Reading an antibody interface on Digenea profilin

A tyrosine on a strand of profilin from Digenea lies against three residues of an antibody's heavy CDR-H3 loop, with a leucine and two glutamates close by. The profilin is our target, and the binder is the antibody's Fv.

Target sequence: MTTYPYYNPWEAHCRSLLENHHELEALCICDHENHILGAAYTRLEFENLSTVESYQVKPLVMLLGAAKPGKSSVYFLGDHYLVVHTDKESIAAKSGRKSLFLRTTSSLHIIGLNMESDGQGKHDGGKDAMCAIHDYFEAADF

Starting binder: VH: QITLKESGPTLVKPTQTLTLTCTVSGFSLTHFNVHWIRQPPGKALEWLGVIWADGNTDYNAAFMSRLTITKDNSKNQVVLTMNNMDPVDTATYYCARSTNKFLVFRYWGQGTLVTVSS VL: DIQMTQSPSSLSASVGDRVTITCKASQDVDDKLAWYQQKPGKAPKLLIYDADRLLTGVPDRFSGSGYGTDFTFTISSLQPEDIATYFCQQSEELPLTFGQGTKLEIK

In silico complex, binder last:
């Protein structure tokens, strides 16, 4: 956390959520206009999330309601993800050992990332963590 | 694509000032830190200092009396200035990127050998 | 400053051998220990961070362990392309400091 006057409470929230949801290793929250509110990560491979911008999030958000599992794909932060699951509120996608998740609430888009270690599946755990985080924000009227 | 590249003179006379420029691409200097690290021939790497994303600097105390690191965010350039060069300062000089969370280096410049000789 | 001491300074091994290199920090660095591979004329390549986390794209024959002051780097089955110098780096505090390196050669 910096000592500058522009403390970002959304970034602090992302860090706290990652501490409580170890199946995720990066988290980004934006509004429905794709303005980035905050982001955090716990894995070096996701360090580029700290520079994510609205134009990079928009293609992923536009897949909500339009994506077809096994056919739709998206580039995000230098990786090509193939959609493997989607519903009205969510997308789950894979790029090798990396997983990309989107869930939307009434006011937020929540983007999560994780990566499997060799021999360890994390995709379903990541999906479950995203559901819990979605419920957390819905309960707080976001 | 993330890249860093060192440029500047490769031969310097003792007592002269070394100026090296690290030109970066694929990331913003307002979000990532850039470090200067050198390696004398056949010896261990030595960390010289860092310029943080916010513009603050930290220097290795062994060099801080003659070392300055500055940057121009709009030009994607980080500049190392090292005064009063000596033959023992002969080394390959690297710039490398980090974040605050991980002070380790996935991305390095190719390095530039600086020889200090009369 | 935190001094990083590696053992051995050089090592000769055969293809297929298990290779072990150690790194000792003069002070507790928790798990803030990285391992690099460096080939002649090239910049270092990060292999392992936080003592035991293998960076994506690094072969799984490389591994690391340790906490505090004593750290180990292992190549489970040496390959010809693993000829290089290997060194550790602590990232717990500034100045960042590096081990002197271990030169690995094939018999």
């Amino acid at each position: 956390m910096t000592t500058y006057p522009y403390y970002n409470p959304w970034e602090a929230h992302c860090r706290s959520l990652l501490e409580n949801h170890h199946e995720l290793e990066a988290l980004c929250i934006c509004d429905h206009e794709n303005h980035i509110l905050g982001a955090a990560y716990t894995r070096l491979e996701f360090e580029n999330l700290s520079t994510v911008e609205s134009y990079q999030v928009k293609p992923l958000v536009m897949l909500l309601g339009a994506a077809k599992p096994g056919k739709s794909s998206v580039y995000f932060l230098g990786d090509h993800y193939l959609v493997v699951h989607t519903d009205k509120e969510s997308i789950a996608a894979k790029s090798g050992r990396k997983s990309l998740f989107l869930r939307t609430t009434s006011s937020l888009h929540i983007i999560g990332l994780n990566m499997e270690s060799d021999g360890q599946g994390k995709h379903d755990g990541g999906k479950d963590a995203m559901c819990a985080i979605h419920d957390y924000f819905e309960a707080a009227d976001f | 694509q993330i890249t860093l590249k060192e440029s500047g003179p490769t031969l310097v006379k003792p007592t002269q000032t070394l100026t090296l420029t690290c030109t970066v691409s694929g990331f913003s200097l307002t979000h990532f830190n850039v470090h200067w690290i050198r390696q004398p021939p056949g010896k261990a790497l030595e960390w010289l200092g860092v310029i943080w994303a916010d513009g603050n600097t930290d220097y290795n105390a062994a060099f801080m009396s003659r070392l300055t690191i500055t940057k121009d965010n709009s030009k994607n350039q980080v500049v190392l200035t090292m005064n009063n060069m000596d033959p023992v300062d002969t080394a390959t000089y690297y710039c490398a990127r980090s974040t605050n969370k991980f002070l380790v280096f996935r991305y390095w410049g190719q390095g530039t050998l600086v020889t200090v000789s009369s | 400053d935190i001094q990083m001491t590696q053992s051995p300074s050089s090592l000769s091994a055969s293809v297929g051998d298990r290779v072990t290199i150690t790194c000792k920090a003069s002070q507790d660095v928790d798990d803030k220990l990285a391992w690099y591979q460096q080939k002649p004329g090239k910049a270092p390549k990060l292999l392992i961070y936080d003592a035991d986390r293998l960076l994506t794209g690094v072969p799984d024959r490389f591994s690391g362990s340790g906490y505090g002051t004593d750290f180990t780097f292992t190549i489970s089955s040496l390959q010809p392309e693993d000829i290089a110098t290997y060194f550790c780096q602590q990232s717990e505090e500034l100045p960042l400091t590096f081990g002197q390196g271990t030169k690995l050669e094939i018999k």

Every structure here is computed, and the effect of each substitution is inferred from those predictions rather than measured. Binder residues are marked heavy or light and numbered sequentially along each chain; all others belong to the target. Each mutant is made from, and compared with, the best design so far, called the incumbent.

Will isoleucine in place of heavy Lys101 let the binder engage the target more strongly? No, it is predicted to bind about as strongly. In CDR-H3, lysine lies against target Tyr41 and Thr42, whereas isoleucine touches only Tyr41. Trading a charge for a branched hydrocarbon brings no evident benefit here, and lysine stays.

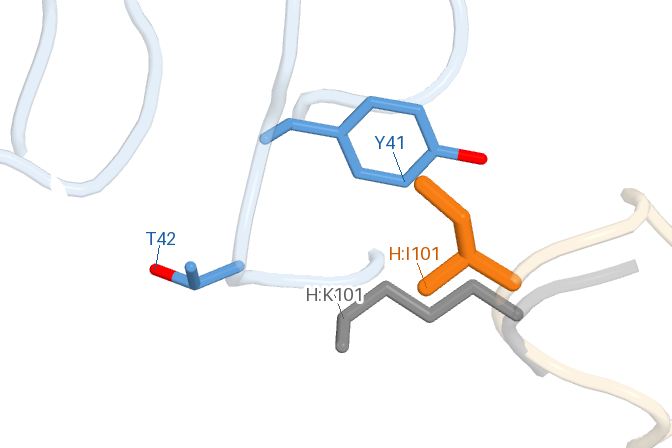
Isoleucine (orange) in place of heavy Lys101 (gray), with target Tyr41 and Thr42 (blue). Here and below, any dashes link polar atoms that lie close in one sampled model; some don't hold up in repeat predictions, and the text doesn't count them.

Is binding gained or reduced with proline in place of light Tyr49? Neither; predicted binding is unchanged. This framework tyrosine rests on target Leu44 and hydrogen-bonds to its backbone and to Glu45. Proline keeps only the packing, which suggests those bonds are dispensable. Elsewhere, light Leu94 reaches target Met1 and heavy Lys101 leaves Thr42. The incumbent stands.

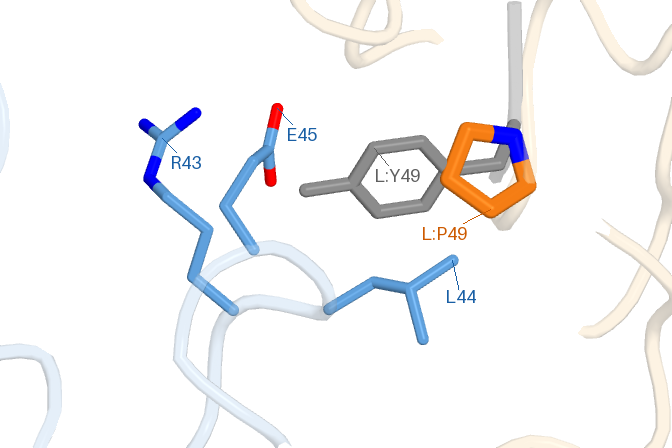
Proline in place of light Tyr49, with target Arg43, Leu44 and Glu45.

How would you characterise the effect of histidine in place of light Tyr49? Very unfavourable: predicted binding suffers greatly, and tyrosine stays. The mutant cannot be placed reliably on the target, so contacts do not explain why histidine fails beside Leu44 when proline is tolerated.

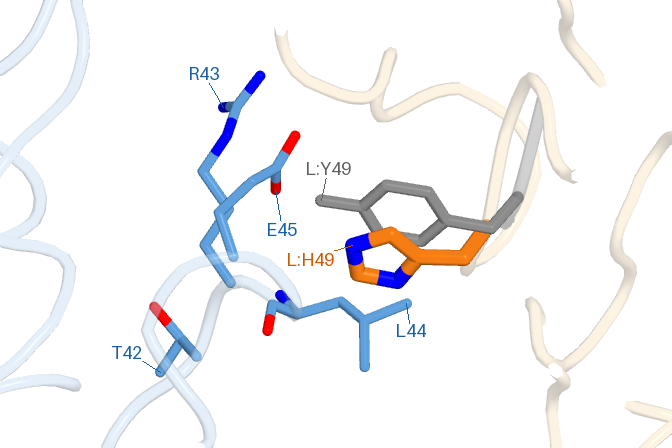
Histidine in place of light Tyr49, with target Thr42, Arg43, Leu44 and Glu45.

Does the mutant with glutamine in place of heavy Asn56 bind less or more avidly than the incumbent? About equally avidly, by prediction. Neither amide makes a steady target contact from this CDR-H2 position, so the extra methylene probably has nothing to act on. It is not adopted.

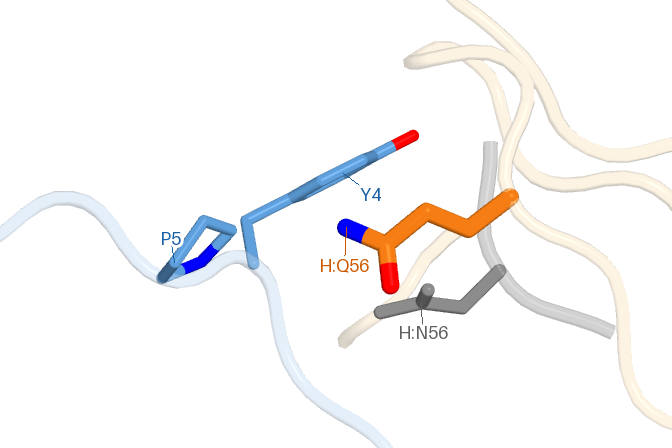
Glutamine in place of heavy Asn56, with target Tyr4 and Pro5.

In what direction, if any, does binding move with aspartate in place of heavy Arg97, tyrosine in place of heavy Phe102 and lysine in place of light Leu55? Steeply downward in the prediction, and none is kept. In the incumbent, heavy Arg97 forms a salt bridge with target Glu47, heavy Phe102 covers Tyr41 through Leu44, and light Leu55 touches Glu45. Aspartate could repel Glu47, but the mutant has no dependable pose and the blame cannot be apportioned.

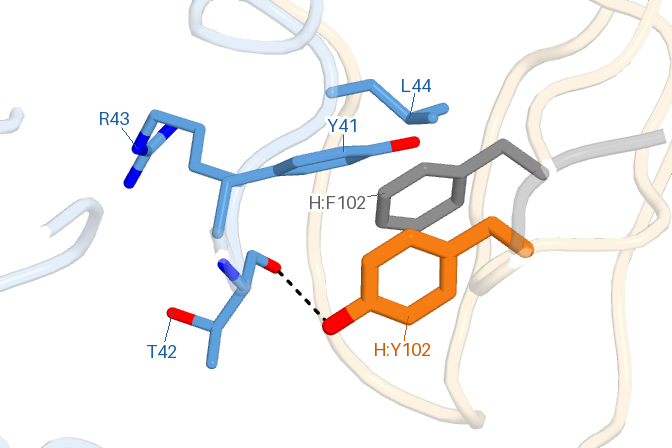
Tyrosine in place of heavy Phe102, with target Tyr41, Thr42, Arg43 and Leu44.

Does glutamine in place of heavy Lys101 leave affinity unchanged? No, predicted affinity increases, and this mutant becomes the incumbent. Where lysine touches target Tyr41 and Thr42, glutamine fits against Glu11, Ala40 and Tyr41 and hydrogen-bonds to the backbone of Ala39 and Tyr41. Its neutral amide can both donate and accept hydrogen bonds, which plausibly suits this strand.

The pose also shifts. Heavy Trp52 meets target Tyr4 and light Leu55 meets Leu44, while heavy Thr99 leaves Glu47, heavy Phe102 leaves Arg43, and light Tyr49 loses its bond to Glu45.

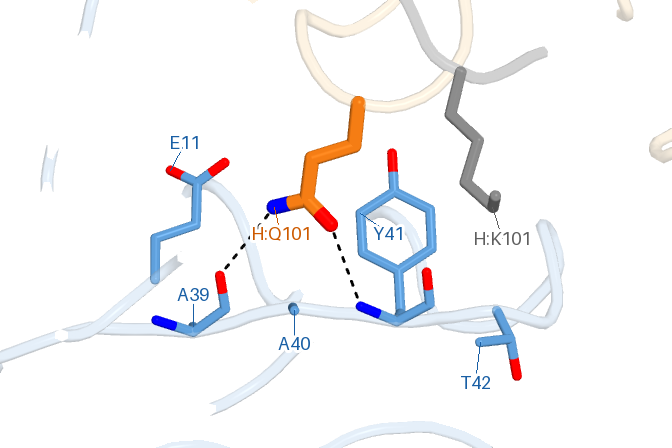
Glutamine in place of heavy Lys101, with target Glu11, Ala39, Ala40, Tyr41 and Thr42.

Will histidine in place of heavy Asn100 let the binder engage the target more strongly? Yes, more strongly, as modelled. This CDR-H3 asparagine touches target Tyr4; histidine instead lies against Tyr6 and Glu11 and hydrogen-bonds to the glutamate. A ring carrying a donor seems well matched to that carboxylate, and histidine is carried forward.

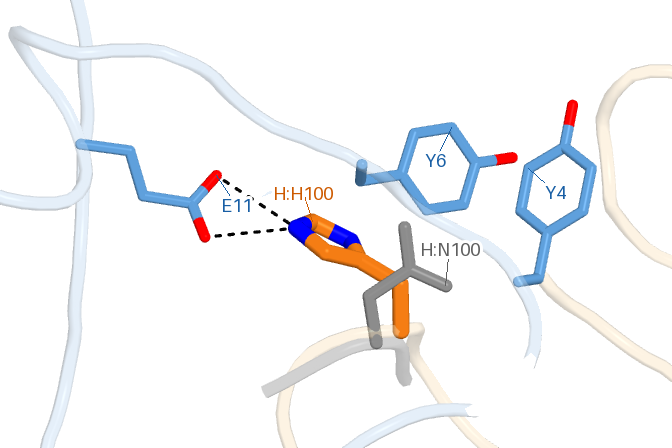
Histidine in place of heavy Asn100, with target Tyr4, Tyr6 and Glu11.

Is binding gained or reduced with arginine in place of heavy Gln101? Greatly reduced, according to the prediction. Arginine touches target Tyr41 and bonds to its backbone, but gives up glutamine's contacts with Glu11, Ala39 and Ala40 and brings its charge near Arg15. Heavy His100 also loses Tyr6 and its bond to Glu11, and heavy Trp52 loses Tyr4. Repulsion and bulk probably unsettle the loop, so glutamine stays.

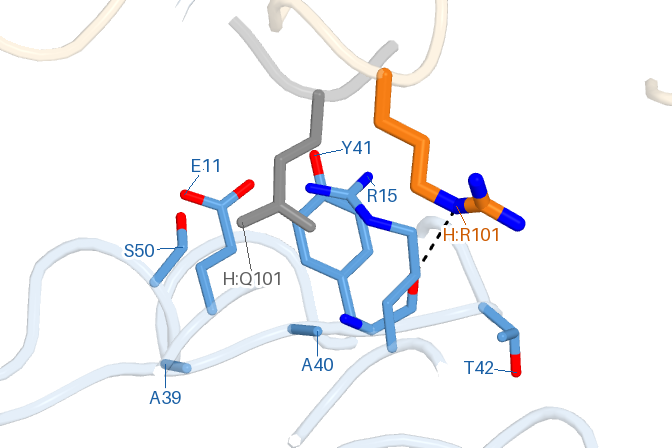
Arginine in place of heavy Gln101, with target residues including Glu11, Arg15 and Tyr41.

How would you characterise the joint effect of valine in place of heavy Asn56, isoleucine in place of heavy Gln101 and methionine in place of heavy Phe102? Favourable: predicted binding improves, and all three enter the incumbent. Heavy Asn56 by now touches and hydrogen-bonds to target Tyr4; valine keeps only the packing. Isoleucine holds Ala40 and Tyr41 but drops Glu11 and the Ala39 bond, while methionine holds Tyr41 and Thr42 but drops Leu44.

These losses do not explain the gain, though a better nonpolar fit is possible. No single substitution earns the credit, and isoleucine was earlier only a match for lysine.

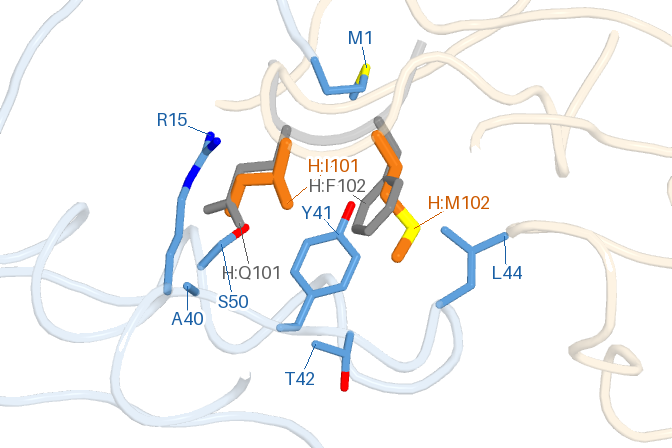
Isoleucine in place of heavy Gln101 and methionine in place of heavy Phe102, with target residues including Ala40, Tyr41, Thr42 and Leu44.

Does the mutant with leucine in place of heavy Ile101, tyrosine in place of heavy Arg106 and arginine in place of light Tyr49 bind less or more avidly? Far less avidly, by prediction, and it is discarded. Heavy Arg106 and light Tyr49 both rest on target Leu44, and the latter also touches Arg43, which a new arginine might repel. Leucine could alter the fit at Ala40 and Tyr41. With no reliable pose, these remain conjectures.

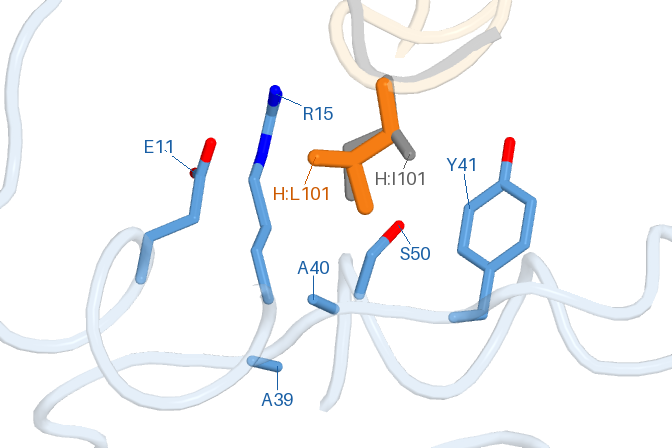
Leucine in place of heavy Ile101, laid onto the earlier design's pose, with target residues including Ala39, Ala40 and Tyr41.

In what direction, if any, does tyrosine in place of heavy Arg106 move binding on its own? No direction; predicted binding stays about level. Tyrosine only grazes target Leu44, and heavy Thr99 trades packing on Tyr41 for Glu47. Arginine is retained but appears replaceable, so the preceding loss probably involves the other two substitutions or the combination.

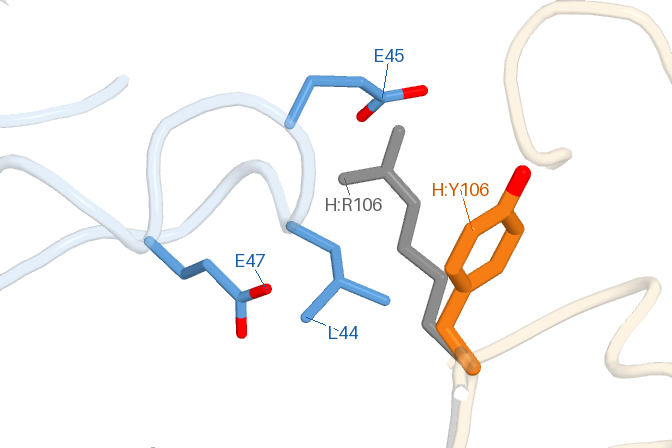
Tyrosine in place of heavy Arg106, with target Leu44, Glu45 and Glu47.

Is affinity left intact by phenylalanine in place of heavy His100, threonine in place of heavy Ile101 and isoleucine in place of light Leu94? No, predicted affinity drops sharply, and the incumbent stands. Phenylalanine lacks histidine's donor for target Glu11 and settles on Tyr4. Threonine loses Ala40 and merely brushes Glu11, Arg15 and Tyr41, while the CDR-L3 contact with Thr3 becomes marginal. Any of these could contribute.

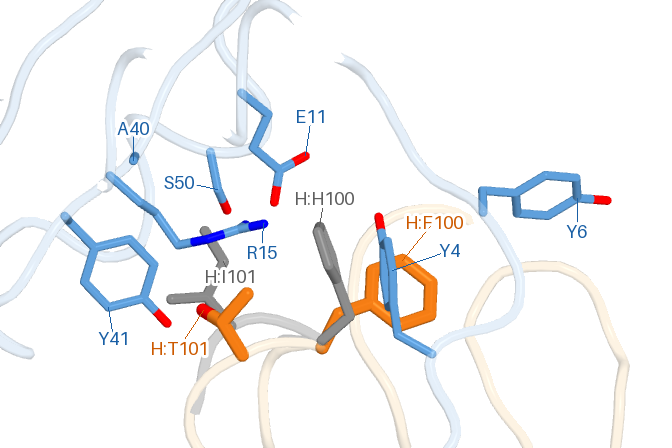
Phenylalanine in place of heavy His100 and threonine in place of heavy Ile101, with target residues including Tyr4, Glu11, Arg15 and Tyr41.

Will glutamate in place of heavy Ile101 let the binder engage the target more strongly? No, it is predicted to bind less strongly. Glutamate gains a salt bridge with target Arg15 and a bond to the Tyr41 backbone, but loses Ala40 and approaches the like charge of Glu11. With both Glu11 and Arg15 nearby, either charge apparently risks repulsion. Isoleucine stays.

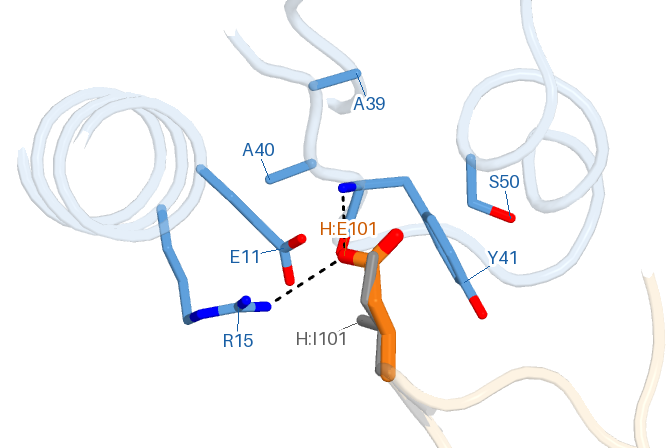
Glutamate in place of heavy Ile101, with target residues including Glu11, Arg15, Ala40 and Tyr41.

Is binding gained or reduced with asparagine in place of heavy His31? Neither; computed binding is about the same. This CDR-H1 position keeps target Thr51 but loses its packing and hydrogen bond with Glu53, while heavy Arg106 picks up Glu45. The Glu53 contact seems minor or easily offset, and the incumbent remains.

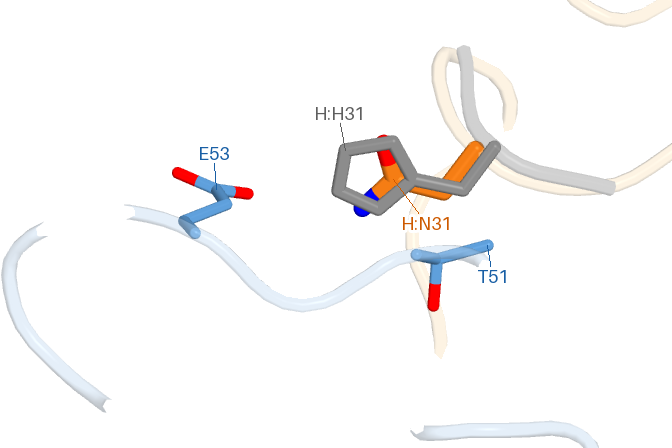
Asparagine in place of heavy His31, with target Thr51 and Glu53.

How would you characterise the effect of threonine in place of heavy His100? Unfavourable: predicted binding suffers, and histidine stays. Threonine touches target Pro5 and gives up both packing and hydrogen bonding with Glu11. As with asparagine, polarity seems insufficient unless the side chain reaches that glutamate.

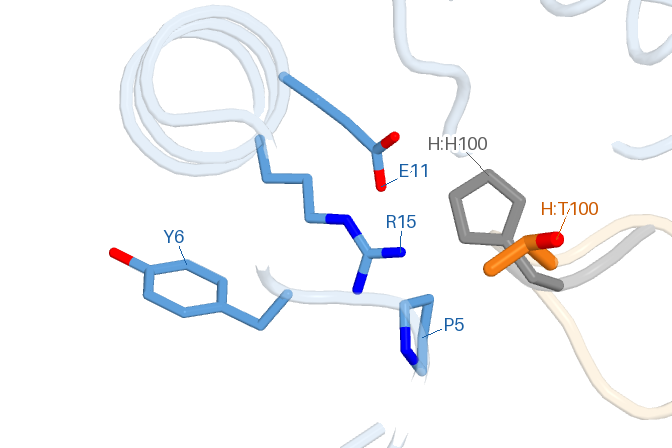
Threonine in place of heavy His100, with target Pro5, Tyr6, Glu11 and Arg15.

The best design overall carries heavy Val56, His100, Ile101 and Met102 with an unchanged light chain. It is predicted to bind far better than the start, through a confidently modelled interface.

Final binder: VH: QITLKESGPTLVKPTQTLTLTCTVSGFSLTHFNVHWIRQPPGKALEWLGVIWADGVTDYNAAFMSRLTITKDNSKNQVVLTMNNMDPVDTATYYCARSTHIMLVFRYWGQGTLVTVSS VL: DIQMTQSPSSLSASVGDRVTITCKASQDVDDKLAWYQQKPGKAPKLLIYDADRLLTGVPDRFSGSGYGTDFTFTISSLQPEDIATYFCQQSEELPLTFGQGTKLEIK

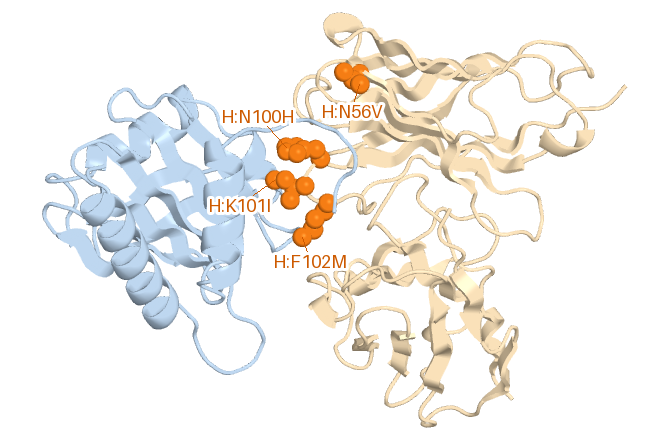
The final complex, with the target pale blue, the binder pale orange and side chains that differ from the start as orange spheres.

The predictions favour a CDR-H3 that covers target Tyr41 and reaches Glu11. Histidine, with its ring and donor, does best at heavy 100. At heavy 101 they favour an uncharged side chain that fits against Ala40 and Tyr41: glutamine, or isoleucine accompanied by heavy Val56 and Met102. Around this core, CDR-H2 packs against Tyr4, heavy Arg97 pairs with Glu47, and heavy Val104, light Tyr49 and light Leu55 gather at Leu44, though most of these are not tested singly.

Heavy 31 and 106 each tolerate the replacement tried alone. The predictions argue against arginine or glutamate at heavy 101, losing the Glu11 bond from heavy 100, and histidine at light 49.